# Refining a nanobody against holo-[acyl-carrier-protein] synthase

The target was holo-[acyl-carrier-protein] synthase from Propionibacterium, an enzyme that attaches the phosphopantetheine arm to acyl carrier protein.

Target sequence: MGVGIDMVDVAEVTSALERHGRHYLDRVYAPAEQAETASMSPRRMREYLAGRFAAKEAVLKALRPPPCAAAALTQIVVTGAGGAPRVELAGNLLAWWRSSGHGPVDVSISHTRVMAVAVARTDQGPGPGTQEGDDDEQDGADGA

Starting nanobody (VHH): EVQLVESGGGLVQAGGSLRLSCVASGITISDDLMAWYRQPPGNERDWVATIFFELTSYADSVKGRFTVSRDNAKNTLYLQMNSLEPEDTATYYCWDFNKNIWGQGTLVTVSS

Predicted complex (target, then binder):
């Protein structure tokens, strides 16, 4: 079982947005996460983005450093604005996760106007002998 | 060609300070999630600090004592380590998360 916790200063997210704009957004947040901000005020968007960044960092800590090539924070997708957040892994991080022995990842996020905090948890996944699939590992699909 | 090279390790008395450097060649690190890890003798590698754009985070054991920073013009990552304790003795590594590249490490020994 892995547990990770992270705290993010909303002012740091604000600074990243002011200095880097869409470049920051596209490097960190998946399209589904960005779409959830479409109806938010700027203040709520910054709080939401800080919470999602904290969640992604907490997930990385809970998984220990994944040894996968060409990974990105956009591969940790945290959605569910206004409700309980849901975590989905994607891309090379998902491929690594399937062979890692980790189970599903859960997060909880809380924030104030100035700070966001997230806790991530993963249980031990099914052992190798409990899966039906005999060929579930992603082959070395390089280039990303 | 592509590599991360750490430097600045050495022997220091408890309470002292060191600054580690990690110079990147063959890649640009300014847009990547960069981290410092450390491996104490006989133990697993432990996370120390992360920097990504203006965002930083720290392990509880080093918070308030260590500062991670980056100089994009020099393509260099830094770890300022203050108030060092014997428990900080380890080989320190820099890591590029996005490219999964590790440096070779620099040894820090803190004597009591």
């Amino acid at each position: 079982m892995g547990v990770g916790i992270d705290m993010v200063d909303v002012a740091e997210v604000t600074s990243a947005l002011e200095r880097h704009g869409r470049h920051y957004l596209d490097r960190v947040y998946a399209p589904a996460e960005q779409a959830e901000t479409a109806s938010m005020s700027p203040r709520r968007m910054r709080e939401y983005l800080a919470g999602r960044f904290a969640a992604k960092e907490a997930v990385l800590k809970a998984l220990r450093p994944p040894p996968c090539a060409a990974a990105a924070l956009t591969q940790i997708v945290v959605t569910g604005a206004g409700g309980a957040p849901r975590v989905e892994l994607a891309g090379n991080l998902l491929a690594w996760w399937r062979s890692s022995g980790h189970g599903p990842v859960d997060v909880s996020i809380s924030h104030t106007r100035v700070m966001a905090v997230a806790v991530a948890r993963t249980d031990q996944g099914p052992g190798p002998g409990t899966q039906e699939g005999d060929d579930d590992e992603q082959d070395g699909a390089d280039g990303a | 060609e592509v590599q991360l090279v750490e430097s600045g390790g050495g022997l220091v008395q408890a309470g002292g300070s060191l600054r580690l450097s990690c110079v990147a060649s063959g890649i640009t690190i300014s847009d990547d999630l960069m981290a410092w890890y450390r491996q104490p003798p006989g133990n697993e590698r432990d996370w120390v600090a992360t920097i990504f754009f203006e965002l930083t985070s720290y392990a509880d054991s080093v918070k308030g004592r260590f500062t991670v920073s980056r100089d994009n013009a020099k393509n260099t990552l830094y770890l300022q380590m203050n108030s060092l304790e014997p428990e900080d003795t380890a080989t320190y590594y820099c890591w590029d998360f996005n490219k999964n590249i590790w440096g070779q490490g620099t040894l820090v020994t803190v004597s009591s």

Numbering runs sequentially along each chain rather than following an antibody scheme. The site on the target combined a helical face bearing Arg19, His20, His23, Tyr24 and Arg27 with a mostly nonpolar stretch including Val28, Phe53, Leu60, Ala70 to Ala72, and Leu73.

All structures and binding outcomes here were computed, and none was measured in an assay. Each candidate was built on the best design so far, the incumbent, and compared with it. Mutations always refer to the binder.

## 1. Asp31 to Glu, Asn100 to Gln

In CDR1, Asp31 hydrogen-bonded to the target's His23 and, through the backbone, Arg27. In CDR3, Asn100 rested on the target's Pro67 and Cys68. This candidate was predicted to perform far worse than the incumbent.

No reliable pose emerged. Both mutations added a methylene, perhaps displacing a polar group, but neither could be blamed individually.

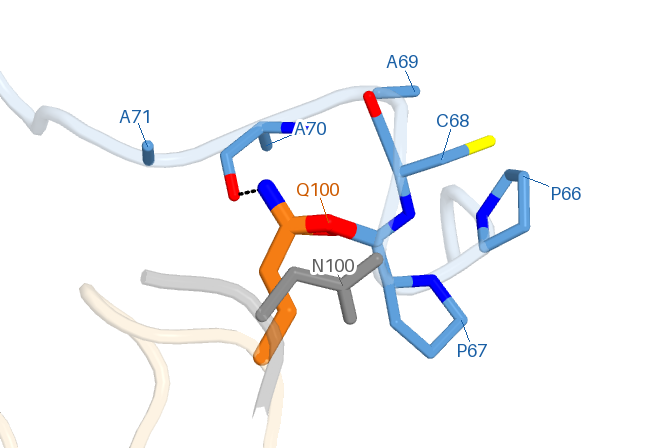
Asn100 to Gln near the target's Pro67 and Cys68, with the old side chain gray, the new one orange and target residues blue. Dashes in these pictures mark polar contacts in a single prediction; the text follows the consensus of the predictions, so the two can differ.

## 2. Thr56 to Ile, Phe97 to Trp

Thr56 in CDR2 grazed the target's Glu12, while Phe97 in CDR3 lay against its Leu60, Ala71, Ala72 and Leu73. With these mutations, the target was expected to be held far more weakly.

Ile56 stayed peripheral. Trp97 also reached the target's Ala70, and the binder's Glu54 gained packing against Arg19, but its Trp47 and Asn100 lost the target's Lys61 and Cys68, respectively. The larger ring may have shifted the binder, though the contacts hardly explained so large a drop.

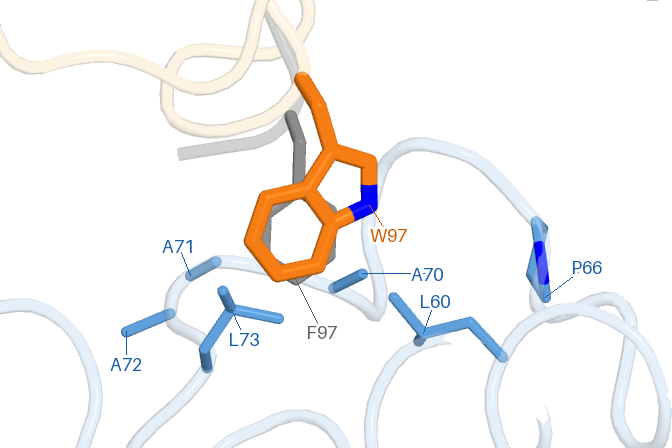
Phe97 to Trp beside the target's Leu60 and Ala70 to Leu73.

## 3. Asp32 to Pro, Phe53 to Leu

Asp32 in CDR1 formed a salt bridge with the target's Arg27. The binder's Phe53, in CDR2, sat against the target's His20, His23, Tyr24 and Arg27. The mutations sharply decreased predicted affinity.

The binder could not be placed confidently. Proline removed a complementary charge and leucine a flat aromatic face, and either loss could have mattered.

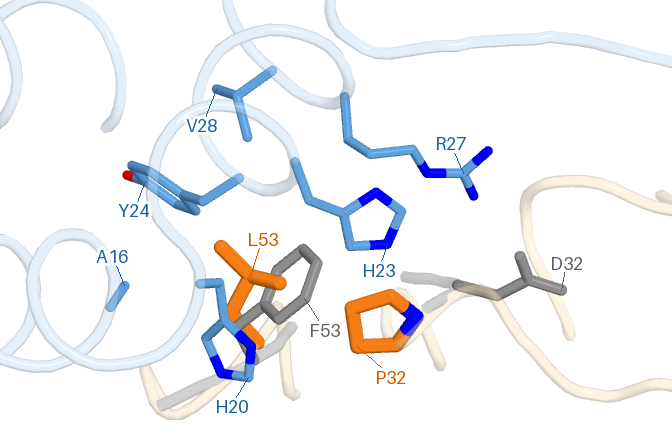
Phe53 to Leu and Asp32 to Pro, overlaid on the earlier pose near the target's His23, Tyr24 and Arg27.

## 4. Leu33 to Trp, Phe52 to Ile

Leu33 in CDR1 touched only the target's Leu73, and Phe52 in CDR2 met its Arg27, Val28, Phe53 and Leu73. The modelled association was favored over the incumbent's, so both mutations were carried forward.

Trp33 spread across the target's Leu60 and Ala70 to Leu73, taking over much of the surface that the binder's Phe97 had covered. Ile52 kept the nonpolar partners but released Arg27, and the binder's Ser57 gained a hydrogen bond to the target's Asp6. Small alanines leave room for a broad indole, and shrinking position 52 may have helped accommodate it.

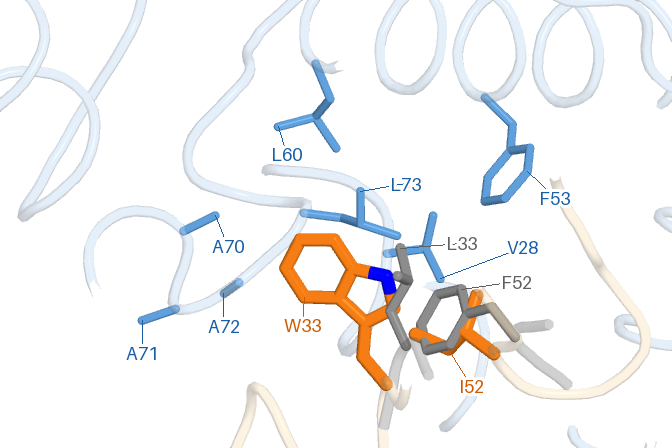
Leu33 to Trp and Phe52 to Ile among the target's Val28, Phe53, Leu60 and Ala70 to Leu73.

## 5. Leu55 to Val, Thr56 to Asn

Leu55 in CDR2 nestled against the target's Glu12, Tyr24 and Phe53, with Thr56 at the edge by Glu12. Against the target, this form was predicted to do far worse.

Its pose was uncertain. Valine is shorter and branches earlier than leucine, so it may have fitted poorly, although Asn56 could also have contributed.

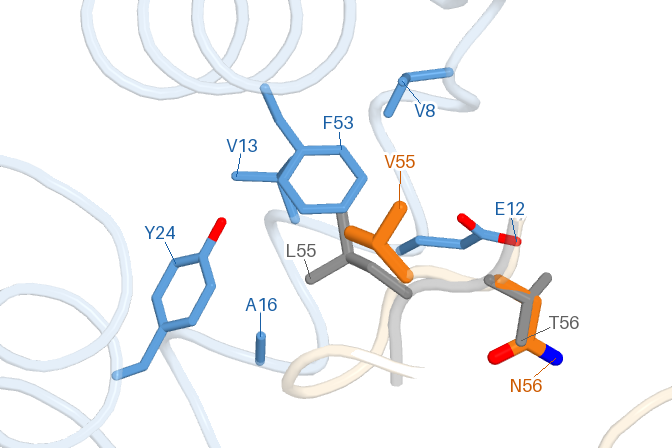
Leu55 to Val and Thr56 to Asn, overlaid on the earlier pose near the target's Glu12, Tyr24 and Phe53.

## 6. Ile52 to Arg, Leu55 to Phe

Ile52 contacted the target's Val28, Phe53 and Leu73, and Leu55 its Glu12, Tyr24 and Phe53. Adopting these mutations was predicted to weaken the hold greatly.

No dependable complex resulted. Arginine probably brought charge into a greasy patch close to the target's Arg27, while phenylalanine may have been too bulky at 55.

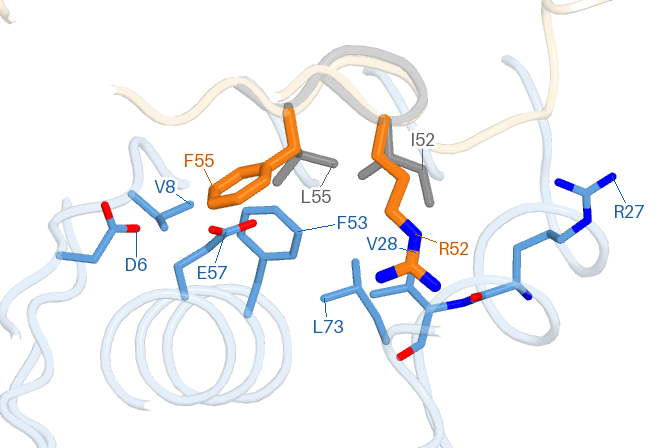
Ile52 to Arg and Leu55 to Phe, overlaid on the earlier pose near the target's Arg27, Val28 and Phe53.

## 7. Phe53 to Met, Leu55 to Met

The binder's Phe53 and Leu55 both leaned on the target's Tyr24, and the ring now touched its Val28 too. Introducing the methionines lowered computed affinity drastically.

The binding mode was unresolved. Methionine is hydrophobic but flexible, which suggested that shape mattered at one or both positions.

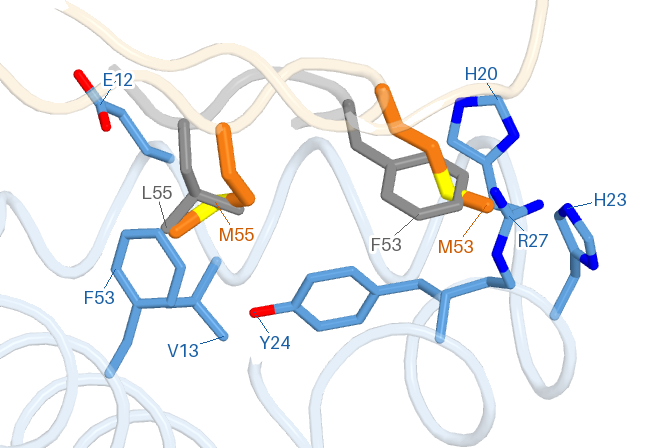
Phe53 to Met and Leu55 to Met near the target's Glu12, His20, Tyr24 and Phe53.

## 8. Asp32 to Tyr, Phe53 to Thr

Asp32 paired with the target's Arg27, which also lined the seat of the binder's Phe53. Predicted association was strongly disfavored relative to the incumbent.

There was no trustworthy pose. A ring at 32 apparently could not make up for removing both the salt bridge and the ring at 53.

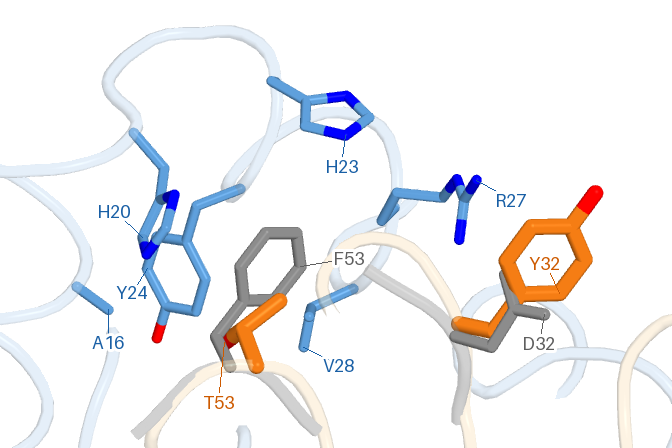
Asp32 to Tyr and Phe53 to Thr, overlaid on the earlier pose near the target's His23 and Arg27.

## 9. Thr50 to Asn, Glu54 to Arg

In CDR2, Thr50 brushed the target's Glu57. Glu54 touched its Ser15, salt-bridged to Arg19 and hydrogen-bonded to His20. This candidate performed far worse in the prediction.

The model found no convincing placement. Charge reversal was the likelier cause, since it would turn attraction to the target's Arg19 into repulsion.

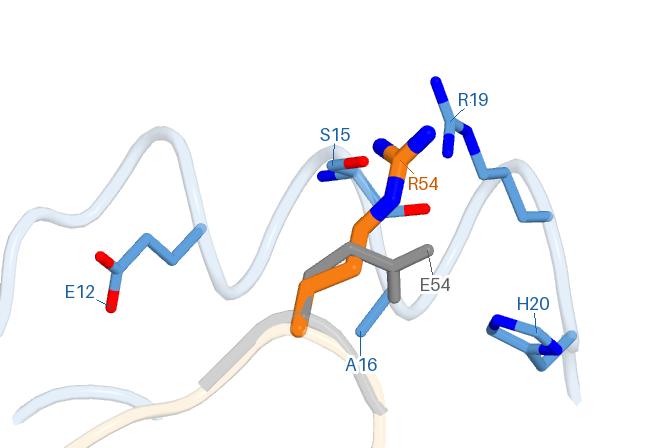
Glu54 to Arg, overlaid on the earlier pose near the target's Ser15, Arg19 and His20.

## 10. Phe53 to Leu, Tyr58 to Ser

The binder's Phe53 covered the helical face around the target's Tyr24, while Tyr58 in CDR2 made a backbone hydrogen bond to the target's Lys61. The target was expected to be held much more weakly.

The pose was again unreliable. Serine could in principle keep a backbone bond, so suspicion fell on Leu53, shared with candidate 3.

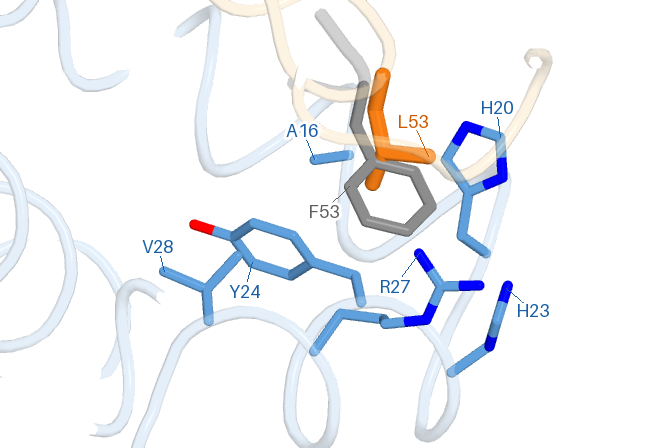
Phe53 to Leu, overlaid on the earlier pose near the target's His20, His23, Tyr24 and Arg27.

## 11. Thr28 to Asp, Phe53 to Tyr

Thr28 in CDR1 had no persistent target contact, whereas the binder's Phe53 met the target's His20, His23, Tyr24, Arg27 and Val28. The mutations increased predicted affinity, and this candidate became the incumbent.

Asp28 made no lasting contact either, and Tyr53 retained the target's His20, Tyr24 and Arg27. The binder's Asn98 traded a hydrogen bond to the target's Arg27 for one to its Ala71 backbone. The binder's Asp31 lost its bond to His23, and its Lys99 approached the like-charged Arg27. These mixed changes did not explain the gain.

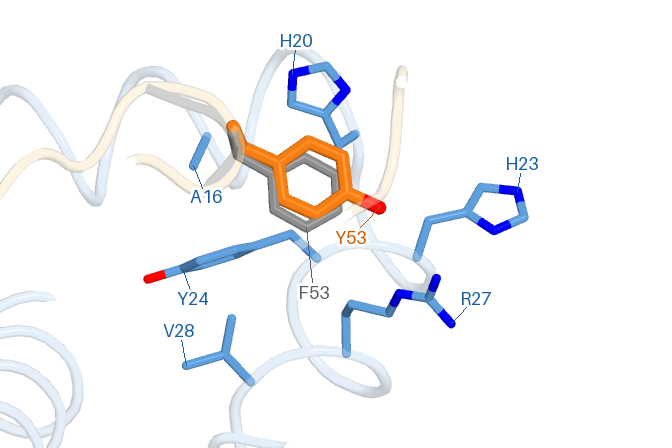
Phe53 to Tyr beside the target's His20, Tyr24 and Arg27.

## 12. Thr50 to Ser, Tyr53 to Phe

Thr50 skimmed the target's Glu57, and Tyr53 lay on its His20, Tyr24 and Arg27. Computed association was favored over the incumbent's, so Ser50 and the restored Phe53 were kept, along with Asp28.

Ser50 remained marginal. The binder's Phe53 and Asp31 both regained the target's His23, and its Lys99 no longer sat close to Arg27. Removing the hydroxyl may have let the ring settle better, though Ser50's share was unknown.

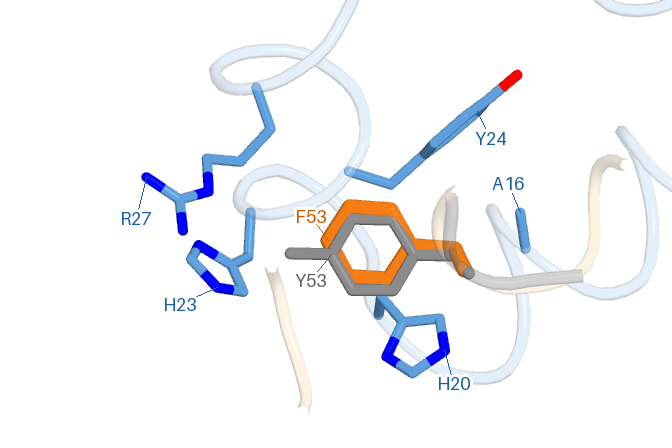
Tyr53 to Phe beside the target's His20, His23, Tyr24 and Arg27.

## 13. Tyr58 to Asp, Asn100 to Tyr

Tyr58 made its backbone bond to the target's Lys61, and Asn100 by now only grazed the target's Cys68. This form was predicted to perform on a par with the incumbent, which stayed.

Asp58 preserved the bond, suggesting that the ring was dispensable. Tyr100 packed against the target's Cys68 and Ala71 and hydrogen-bonded to its Asn92, without a net benefit.

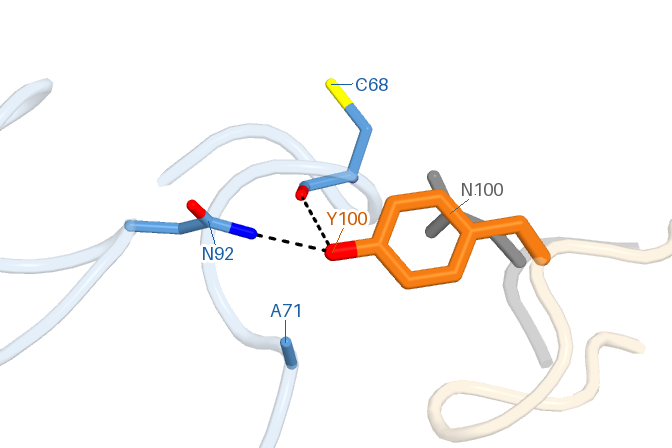
Asn100 to Tyr beside the target's Cys68, Ala71 and Asn92.

## 14. Asp31 to Tyr, Phe53 to Ser

The binder's Asp31 and Phe53 both engaged the target's His23 and Arg27. With these replacements, the predicted hold was far weaker.

No pose could be trusted. Serine probably left the ring's seat empty, and tyrosine may have crowded the target's His23.

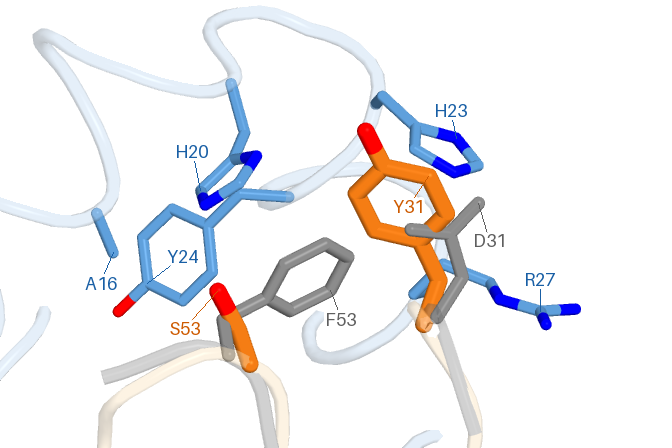
Asp31 to Tyr and Phe53 to Ser, overlaid on the earlier pose near the target's His23 and Arg27.

## 15. Ile52 to Leu, Leu55 to Tyr

Ile52 and Leu55 both pressed on the target's Phe53, with its Val28 and Tyr24 alongside. The mutations cut modelled affinity steeply.

Placement was uncertain. Leu52 was conservative, so the bulk of Tyr55 seemed the likelier problem. Every replacement of Leu55 had fared badly, although always alongside another mutation.

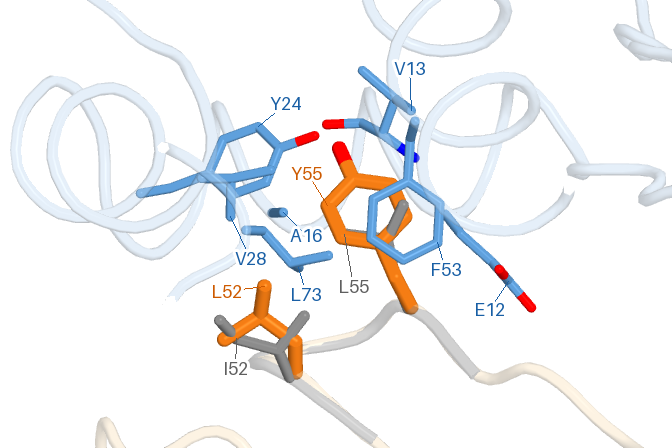
Ile52 to Leu and Leu55 to Tyr, overlaid on the earlier pose near the target's Tyr24, Val28 and Phe53.

## 16. Asp31 to His, Ser50 to Tyr

Asp31 bonded to the target's His23 and Arg27, and Ser50 scarcely reached its Glu57. Predicted association was disfavored relative to the incumbent.

His31 kept the aspartate's contacts and Tyr50 packed against the target's Glu57 and Leu60, but the binder's Asn98 lost its bond to the target's Ala71 backbone. Bulk at 50 may have nudged CDR3, or the lost negative charge near Arg27 may have mattered.

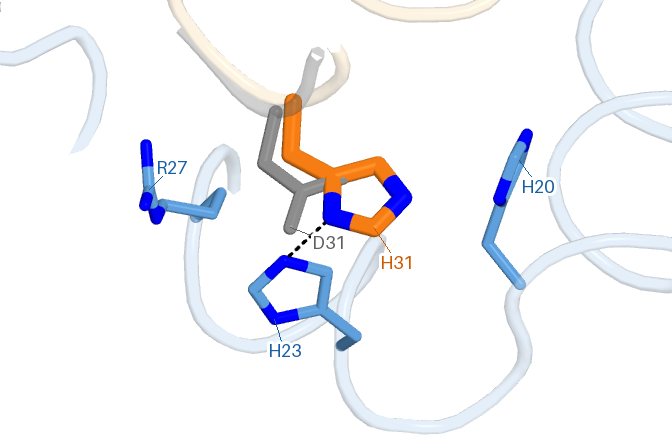
Asp31 to His beside the target's His20, His23 and Arg27.

## 17. Phe53 to Tyr, Tyr58 to Asp

The binder's Phe53 rested on the target's His20, His23, Tyr24 and Arg27, and Tyr58 bonded to its Lys61. The candidate was predicted to perform about as well as the incumbent, which was retained.

Both new residues kept those contacts, though the binder's Asp31 lost the target's His23. Either ring evidently suited position 53, with tyrosine perhaps disturbing Asp31.

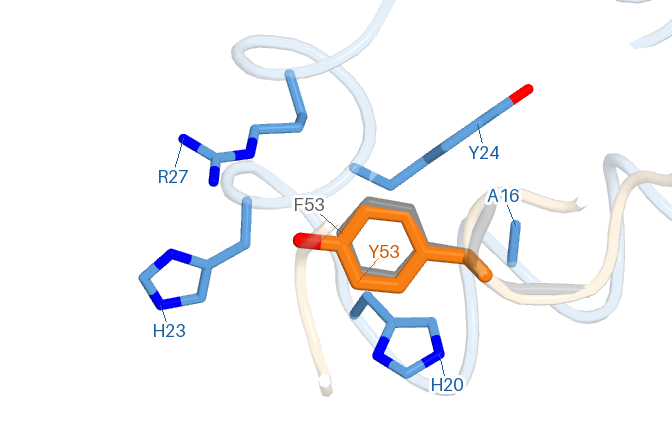
Phe53 to Tyr beside the target's His20, His23, Tyr24 and Arg27.

## What the target wants from a binder

The best design was candidate 12, carrying Thr28 to Asp, Leu33 to Trp, Thr50 to Ser and Phe52 to Ile. It was predicted to bind far better than the start, with a confidently modelled interface.

Final sequence: EVQLVESGGGLVQAGGSLRLSCVASGIDISDDWMAWYRQPPGNERDWVASIIFELTSYADSVKGRFTVSRDNAKNTLYLQMNSLEPEDTATYYCWDFNKNIWGQGTLVTVSS

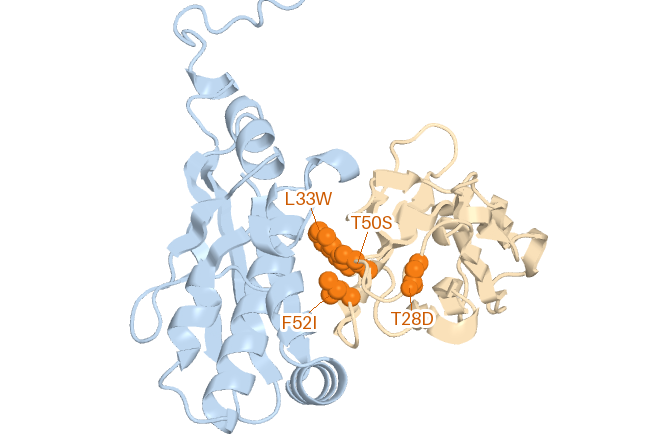
The final complex, with the target pale blue, the binder pale orange and side chains differing from the start as orange spheres.

The predictions favored a hydrophobic center with acidic residues around it. At binder position 53, they favored Phe or Tyr against the target's His20, Tyr24 and Arg27. They also favored Leu55 against the target's Tyr24 and Phe53, and the pairing of Ile52, on its Val28 and Leu73, with Trp33 over its Leu60 and alanine stretch. The binder's Asp31, Asp32 and Glu54 complemented the target's His23, Arg27 and Arg19, respectively. Positions 58 and 100 appeared more forgiving.

The predictions disfavored candidates with a nonaromatic residue at 53, a replacement for Leu55, arginine at 52 or 54, or no acid at 31 or 32. Extra contacts from larger rings at 50 or 97 came with poorer outcomes. Because mutations always came in pairs, each single-position preference remains an inference.